Side-chain changes in a minibinder against a YubB domain protein

Target, a YubB ferredoxin-like domain-containing protein from Bacteroidales (possibly a single domain of it): MPNWCNTALVFEGDKQEIKTLYQTMKKLERRKTPLVANDFGSNWLGCLVEALGGQWKETYCRGTWYSLKCHGNTLRIETETAWDPCIETYDFICKVFPSLTYYYRSEEPMMAEYLTNDGDGRYFKERYIADMNVPDGEFIVEYFNRIEEALQWIAEISGCNIESEADVEALNEQWHTGDNEGYCYLHHYRVV

Starting minibinder, 93 residues: GKLTLEELIEKVREKAKEFGYDDPDDYEDIAQIALAVFSEDLGLDYETKREIKIELQMSEDFWEKVAYMAENGYSLEEIIKFILKKLEELEKQ

Computed backbone of the complex, before any changes:
Amino acid sequence: MPNWCNTALVFEGDKQEIKTLYQTMKKLERRKTPLVANDFGSNWLGCLVEALGGQWKETYCRGTWYSLKCHGNTLRIETETAWDPCIETYDFICKVFPSLTYYYRSEEPMMAEYLTNDGDGRYFKERYIADMNVPDGEFIVEYFNRIEEALQWIAEISGCNIESEADVEALNEQWHTGDNEGYCYLHHYRVV
Amino acid sequence: GKLTLEELIEKVREKAKEFGYDDPDDYEDIAQIALAVFSEDLGLDYETKREIKIELQMSEDFWEKVAYMAENGYSLEEIIKFILKKLEELEKQ
Repeated sequence: MPNWCNTALVFEGDKQEIKTLYQTMKKLERRKTPLVANDFGSNWLGCLVEALGGQWKETYCRGTWYSLKCHGNTLRIETETAWDPCIETYDFICKVFPSLTYYYRSEEPMMAEYLTNDGDGRYFKERYIADMNVPDGEFIVEYFNRIEEALQWIAEISGCNIESEADVEALNEQWHTGDNEGYCYLHHYRVV
Repeated sequence: GKLTLEELIEKVREKAKEFGYDDPDDYEDIAQIALAVFSEDLGLDYETKREIKIELQMSEDFWEKVAYMAENGYSLEEIIKFILKKLEELEKQ
């Protein structure tokens, strides 16, 4: 099983191009047999690449889409892809539909890779993730726009004085060395 | 890099074990860990690491061979070595 990268996406542009993309993807989802034989199913990104006139072998497309929604000039999906958000597929879509641009936020927590292309925060404002397994407590993941919000929240949950990333690292070390192994990670999105 | 091939193999194996990937059938996850260890040893920037990542994932013959190795009794160390040699090849392109 590969380490899965989960991506939230918004495509935005001309209403007719959005509608055409949506209808194409809906037709693929409804097929009894995938457009192209594959191990993912009818919602494989390679099927979309082929339906749009591309060649899946020439486009990185290792994964699936889900949660397809269309609202006027926007189309929203989520993808689950191997290791990486598959931006080549999204670039290809916008090559086929030249009015479209896309914004995404992705996370691959095993290798701690958190990405967004939405530097201005049009759809995705989050820049920090607290990923915690509290000793004798709960597994918690929480998202923040600013580091100060994240540090304050970690302090509240842990009951510890947390004023810096170094304090988070010290807390994490303390939780890893106990009999009830826990962890506390504060991750940063890379704006690409 | 700073590490010999044998040192890289051991570091990948140890890190994979920490993640719970200690079986040849975990070769996809192990390959991602191998890329992380390899990239760190060479000091590769994000963009270079990503290029290698995508090239590796699209290397159909490589994955066919690794799957064969996992199905035919090759050791975890043999699989890690094969992965690391492929990464070296891709980095040199």

The site centered on target loops bearing Trp83, Tyr60, Arg62, Met110 and Met111, next to the N-terminus and the acidic Asp84, Glu88 and Glu113. The binder met it mainly with helices 2 and 3. All structures and binding outcomes here are computed predictions, with no experimental measurements behind them. Each variant was compared with the reference, the best design up to that point.

L56W/Q57Y was predicted to diminish binding sharply. In helix 3, Leu56 had rested against target Trp83, and Gln57 had hydrogen-bonded to target Tyr60, Arg62 and the Ala82 backbone. The variant could not be placed reliably, perhaps because adjacent aromatic rings crowded this patch.

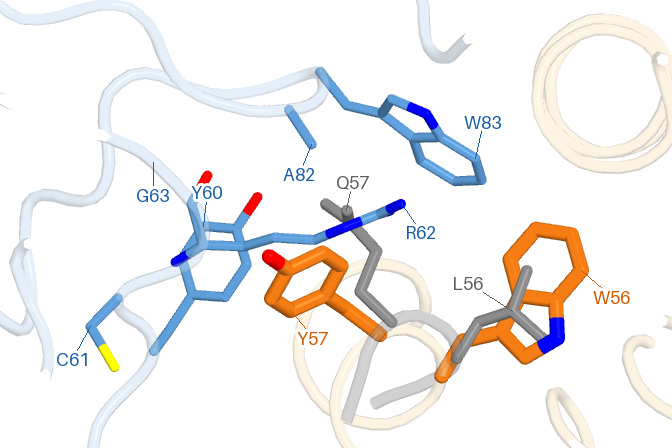
L56W/Q57Y overlaid on the earlier pose near target Tyr60, Arg62 and Trp83, with old side chains gray, new ones orange and target residues blue. Only one of the repeated predictions is pictured each time, with dashes for its possible hydrogen bonds; the description keeps to bonds found in a majority of the models.

K53R/L56G came out far behind in the prediction. Lys53 of helix 3 had formed salt bridges with target Asp84 and Glu113. Arginine preserved the charge, but glycine removed the side chain facing target Trp83 and may have loosened the helix. No dependable pose emerged to separate these effects.

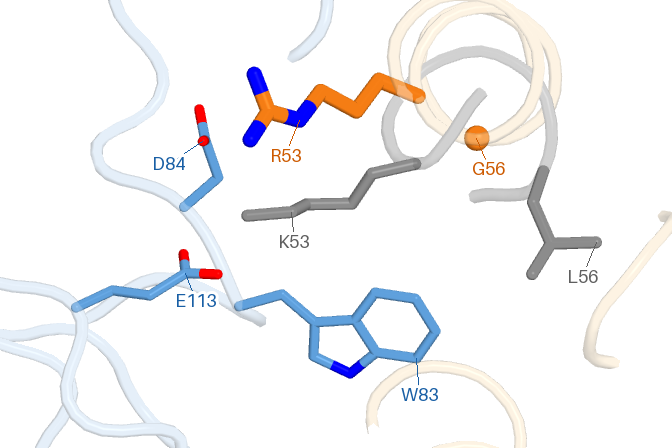
K53R/L56G overlaid on the earlier pose beside target Trp83, Asp84 and Glu113.

I33V/A36R/I54M was expected to be a weaker binder. Ile33 and Ala36 of helix 2 had only grazed target Met111, while Ile54 of helix 3 lay against target Tyr60 and Asp84. The new pose was uncertain, and the old contacts offered no clear explanation.

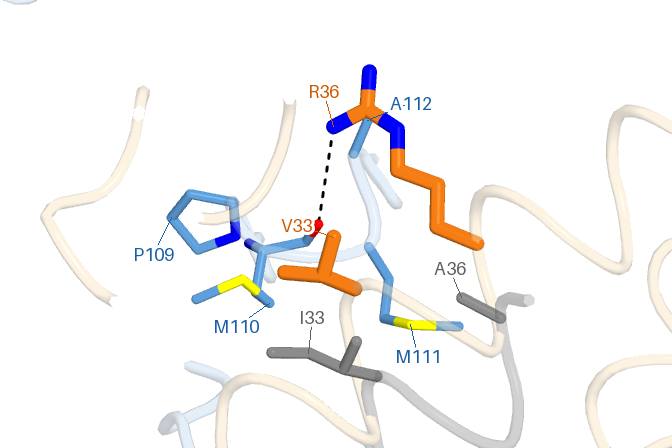
I33V and A36R near target Met110 and Met111.

E28D/Q32R also came out behind in the prediction. In helix 2, Glu28 had paired with target Arg62, and Gln32 had hydrogen-bonded to target Asn3 beside Trp83 and Met111. The binding mode was unresolved, but a long, positive side chain at 32 may have been unwelcome so near target Arg62.

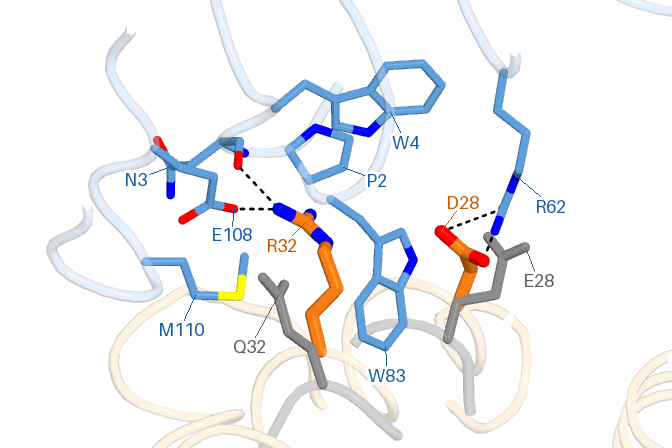
E28D/Q32R near target Asn3, Arg62 and Trp83.

For E28I/A36K/R50N, the prediction was much weaker binding. The changes removed the charges behind Glu28's salt bridge to target Arg62 and those from Arg50, in helix 3, to target Asp84 and Glu88. That loss was a plausible cause, although without a trustworthy pose Lys36 could not be excluded.

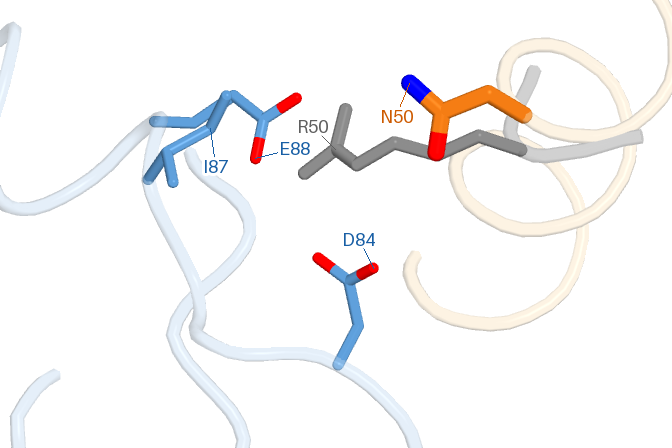
R50N overlaid on the earlier pose near target Asp84, Ile87 and Glu88.

F19M/E28L/Q32M was predicted to diminish binding greatly. Phe19 of helix 1 had touched target Met110. The variant, which found no convincing placement, gave up that ring and the polar groups facing target Arg62 and Asn3, suggesting that hydrophobic bulk was a poor substitute there.

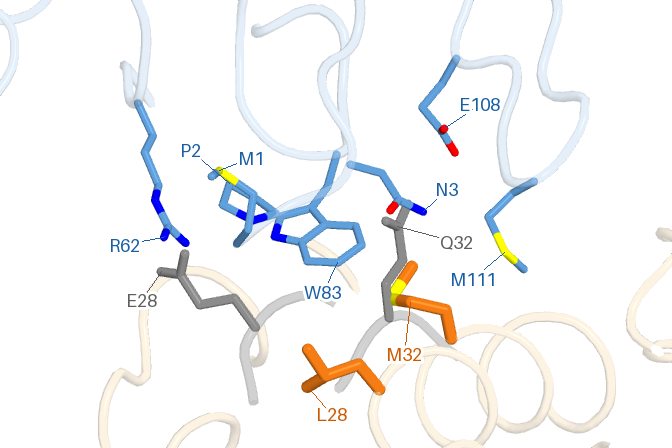
E28L and Q32M near target Pro2, Asn3 and Arg62.

E28D/D29N/Q32H was predicted to boost binding substantially. Asp28 kept the salt bridge to target Arg62 and added a hydrogen bond to target Trp83. Asp29 had bonded to the target Asn3 backbone, whereas Asn29 bonded to target Asn3 and the Met1 backbone. His32 retained glutamine's hydrogen bond to target Asn3 and set a ring against Trp83 and Met111. Compact polar side chains apparently suited this partly aromatic surface. E28D had fared worse alongside Q32R, so its partners mattered, but no single change could be credited. All three were carried into the new reference.

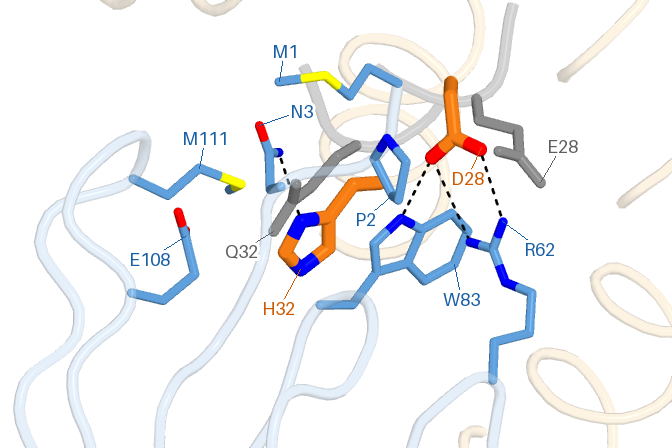
E28D and Q32H beside target Met1, Asn3, Arg62 and Trp83.

I33L/R50E/I54K was expected to be a much weaker binder. In the reference, Ile33 contacted target Met111, Arg50 reached the target Glu58 backbone and Glu88, and Ile54 lay on target Thr59 and Tyr60. The variant had no reliable pose. Glu50 may have been repelled by the target's acids, and Lys54 put a charge at a hydrophobic contact.

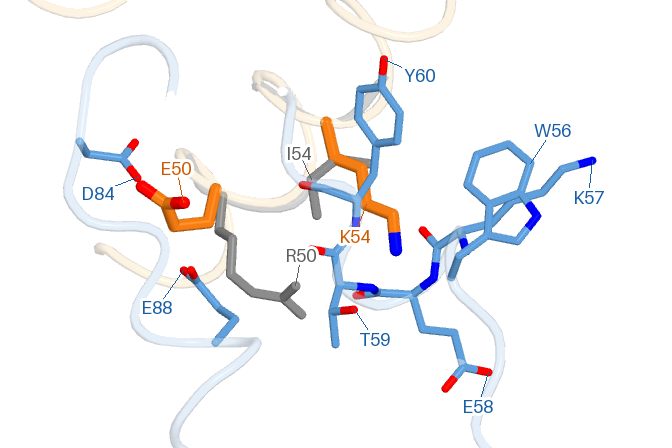
R50E and I54K overlaid on the earlier pose near target Glu58, Tyr60 and Glu88.

A31L/I33V fell far behind in the prediction. Ala31 of helix 2 had sat against target Trp83, where leucine may not have fitted, and valine shortened the side chain facing target Met111. The complex was too uncertain to show which mattered.

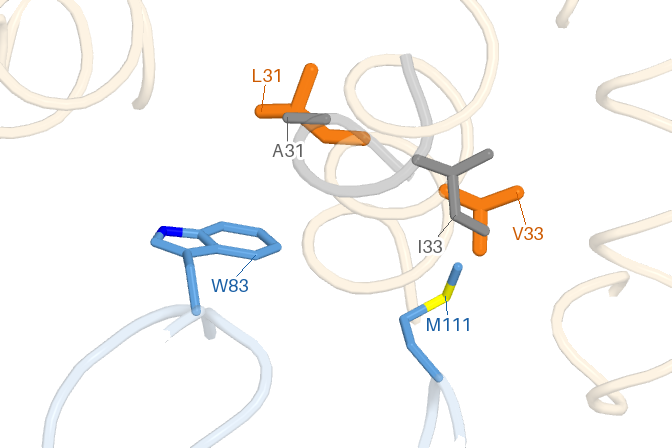
A31L/I33V next to target Trp83 and Met111.

With A31K/L35R/R50Q, predicted binding dropped steeply. Long, charged side chains replaced Ala31 and Leu35, both touching target Trp83, while position 50 lost its charge near target Glu88. Either could have been costly, but no credible pose was obtained.

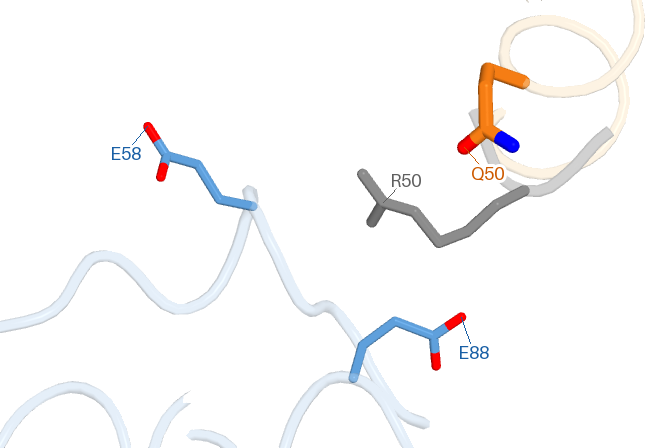
R50Q overlaid on the earlier pose near target Glu58 and Glu88.

A36H/Q57M came out ahead in the prediction. Ala36 had made no consistent contact, whereas His36 reached target Met111 and hydrogen-bonded to target Glu113. Gln57 had touched target Tyr60, Arg62 and Trp83; Met57 touched only Tyr60, a reasonable partner for a flexible hydrophobic chain. The pose shifted, bringing binder Tyr21 to target Met1 and drawing Asp28 away from the target's N-terminus. The added reach at 36 may have helped, though neither change was tested alone. Both entered the reference.

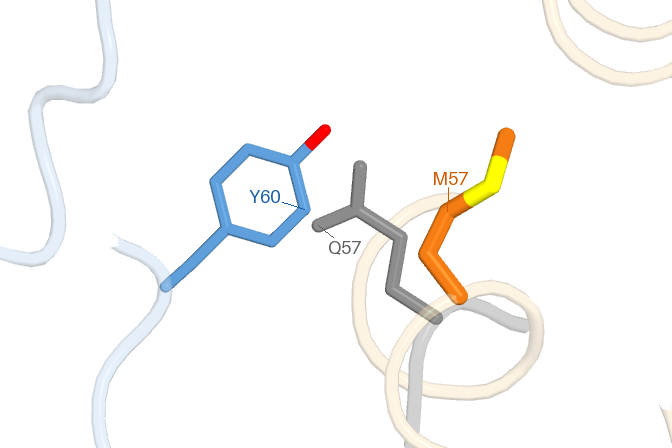
Q57M beside target Tyr60, with the old binder overlaid on the new pose.

I54V/M57Q was predicted to diminish binding. The shorter Val54 kept isoleucine's contact with target Glu88 but lost target Tyr60. Gln57 regained target Arg62 and Trp83, yet the binder moved and its Tyr21 left target Met1 and Pro2. Hydrophobic cover of Tyr60 may have been worth more than the recovered contacts.

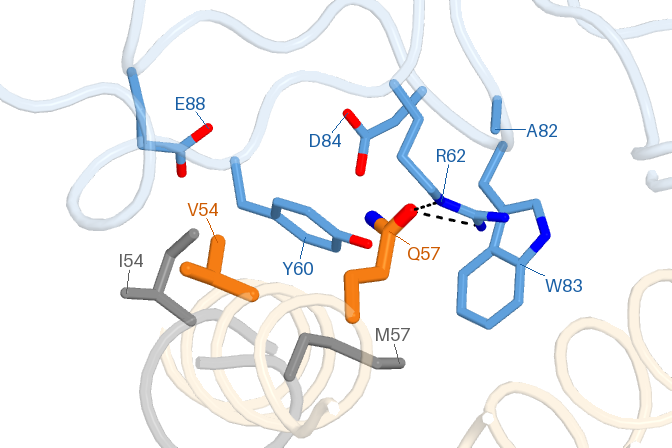
I54V/M57Q near target Tyr60, Arg62, Trp83 and Glu88.

D28E/H32Q/H36A, which restored three starting residues, was expected to be a far weaker binder. Glu28 still paired with target Arg62, but Gln32 lacked the hydrogen bond that His32 now made to that arginine. Ala36 lost target Glu113 and scarcely reached Met111, and the pose shifted. The result suggested a role for the histidines without isolating either.

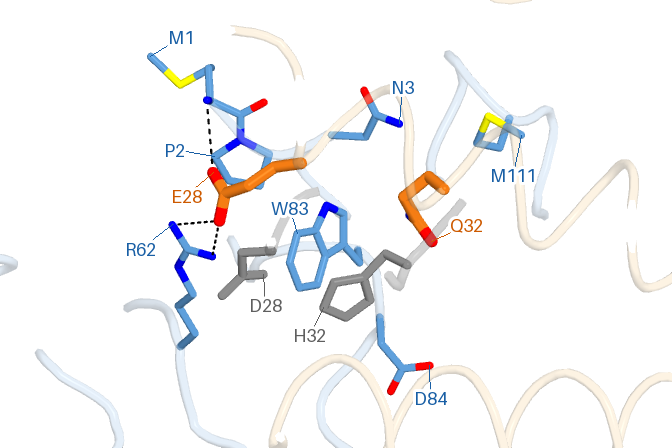
D28E and H32Q near target Met1, Arg62 and Trp83.

H36R/M58V came out behind in the prediction. Arg36 stayed against target Met111 but, despite its charge, traded the bond to target Glu113 for one to the Met110 backbone. In helix 3, Met58 had spanned target Glu58, Thr59 and Tyr60, while Val58 reached only Tyr60. Either change, or the accompanying shift in pose, could have been responsible.

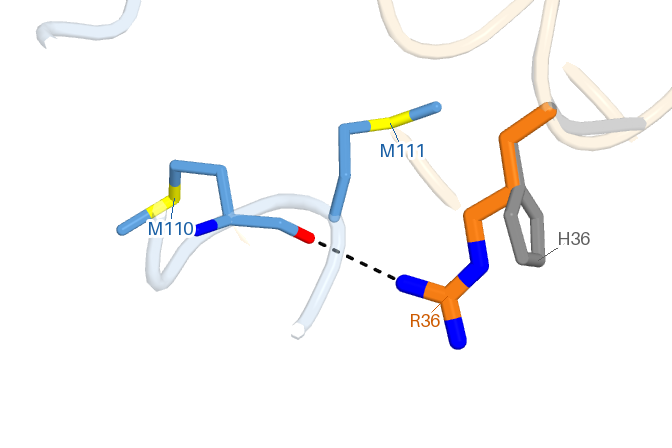
H36R near target Met110 and Met111, with the old binder overlaid on the new pose.

N29E/H32I was predicted to diminish binding markedly. In the reference, Asn29 had hydrogen-bonded to target Trp83; Glu29 bonded to the target Met1 backbone instead. Ile32 still touched target Trp83 but could not hydrogen-bond to Arg62. The binder shifted, and Tyr21 again left the target's N-terminus. Hydrophobic contact with Trp83 alone seemed insufficient at these positions.

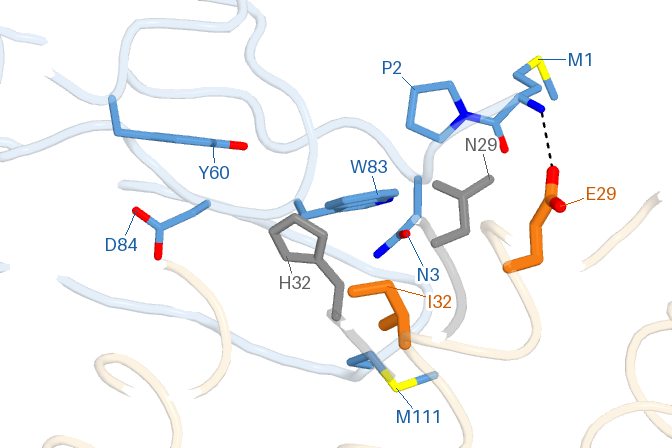
N29E/H32I near target Met1, Asn3 and Trp83.

The best design overall carried E28D/D29N/Q32H/A36H/Q57M. It had a confidently modelled interface and was expected to be a far stronger binder than the starting design.

Final sequence: GKLTLEELIEKVREKAKEFGYDDPDDYDNIAHIALHVFSEDLGLDYETKREIKIELMMSEDFWEKVAYMAENGYSLEEIIKFILKKLEELEKQ

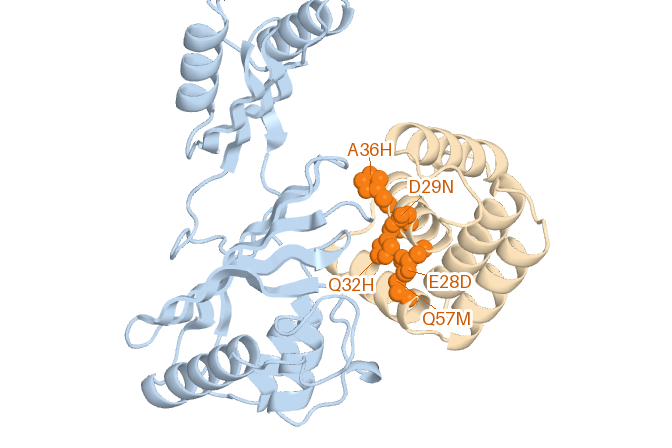
The final complex, with the target pale blue, the binder pale orange and side chains differing from the start as orange spheres.

For this target, the predictions favored compact polar residues on binder helix 2: Asp28 paired with target Arg62, Asn29 and His32 hydrogen-bonding around target Trp83 and Arg62, and His36 reaching target Met111 and Glu113. Ile33 against target Trp83, Phe19 against the target's Met110 and Met111, and Tyr21 at its N-terminus completed that side. On helix 3, they favored positive Lys49, Arg50 and Lys53 facing target Glu113, Glu88 and Asp84, with hydrophobic Ile54, Met57 and Met58 covering target Tyr60.

The predictions disfavored variants that removed the acid at 28 or the positive charge at 50, enlarged Ala31, replaced Leu56 with glycine or tryptophan, or shortened 54 or 58 to valine. The same held for arginine, methionine or isoleucine at 32, and arginine or lysine at 36. Every variant combined several changes, so these preferences were inferred from combinations and were not established for single residues.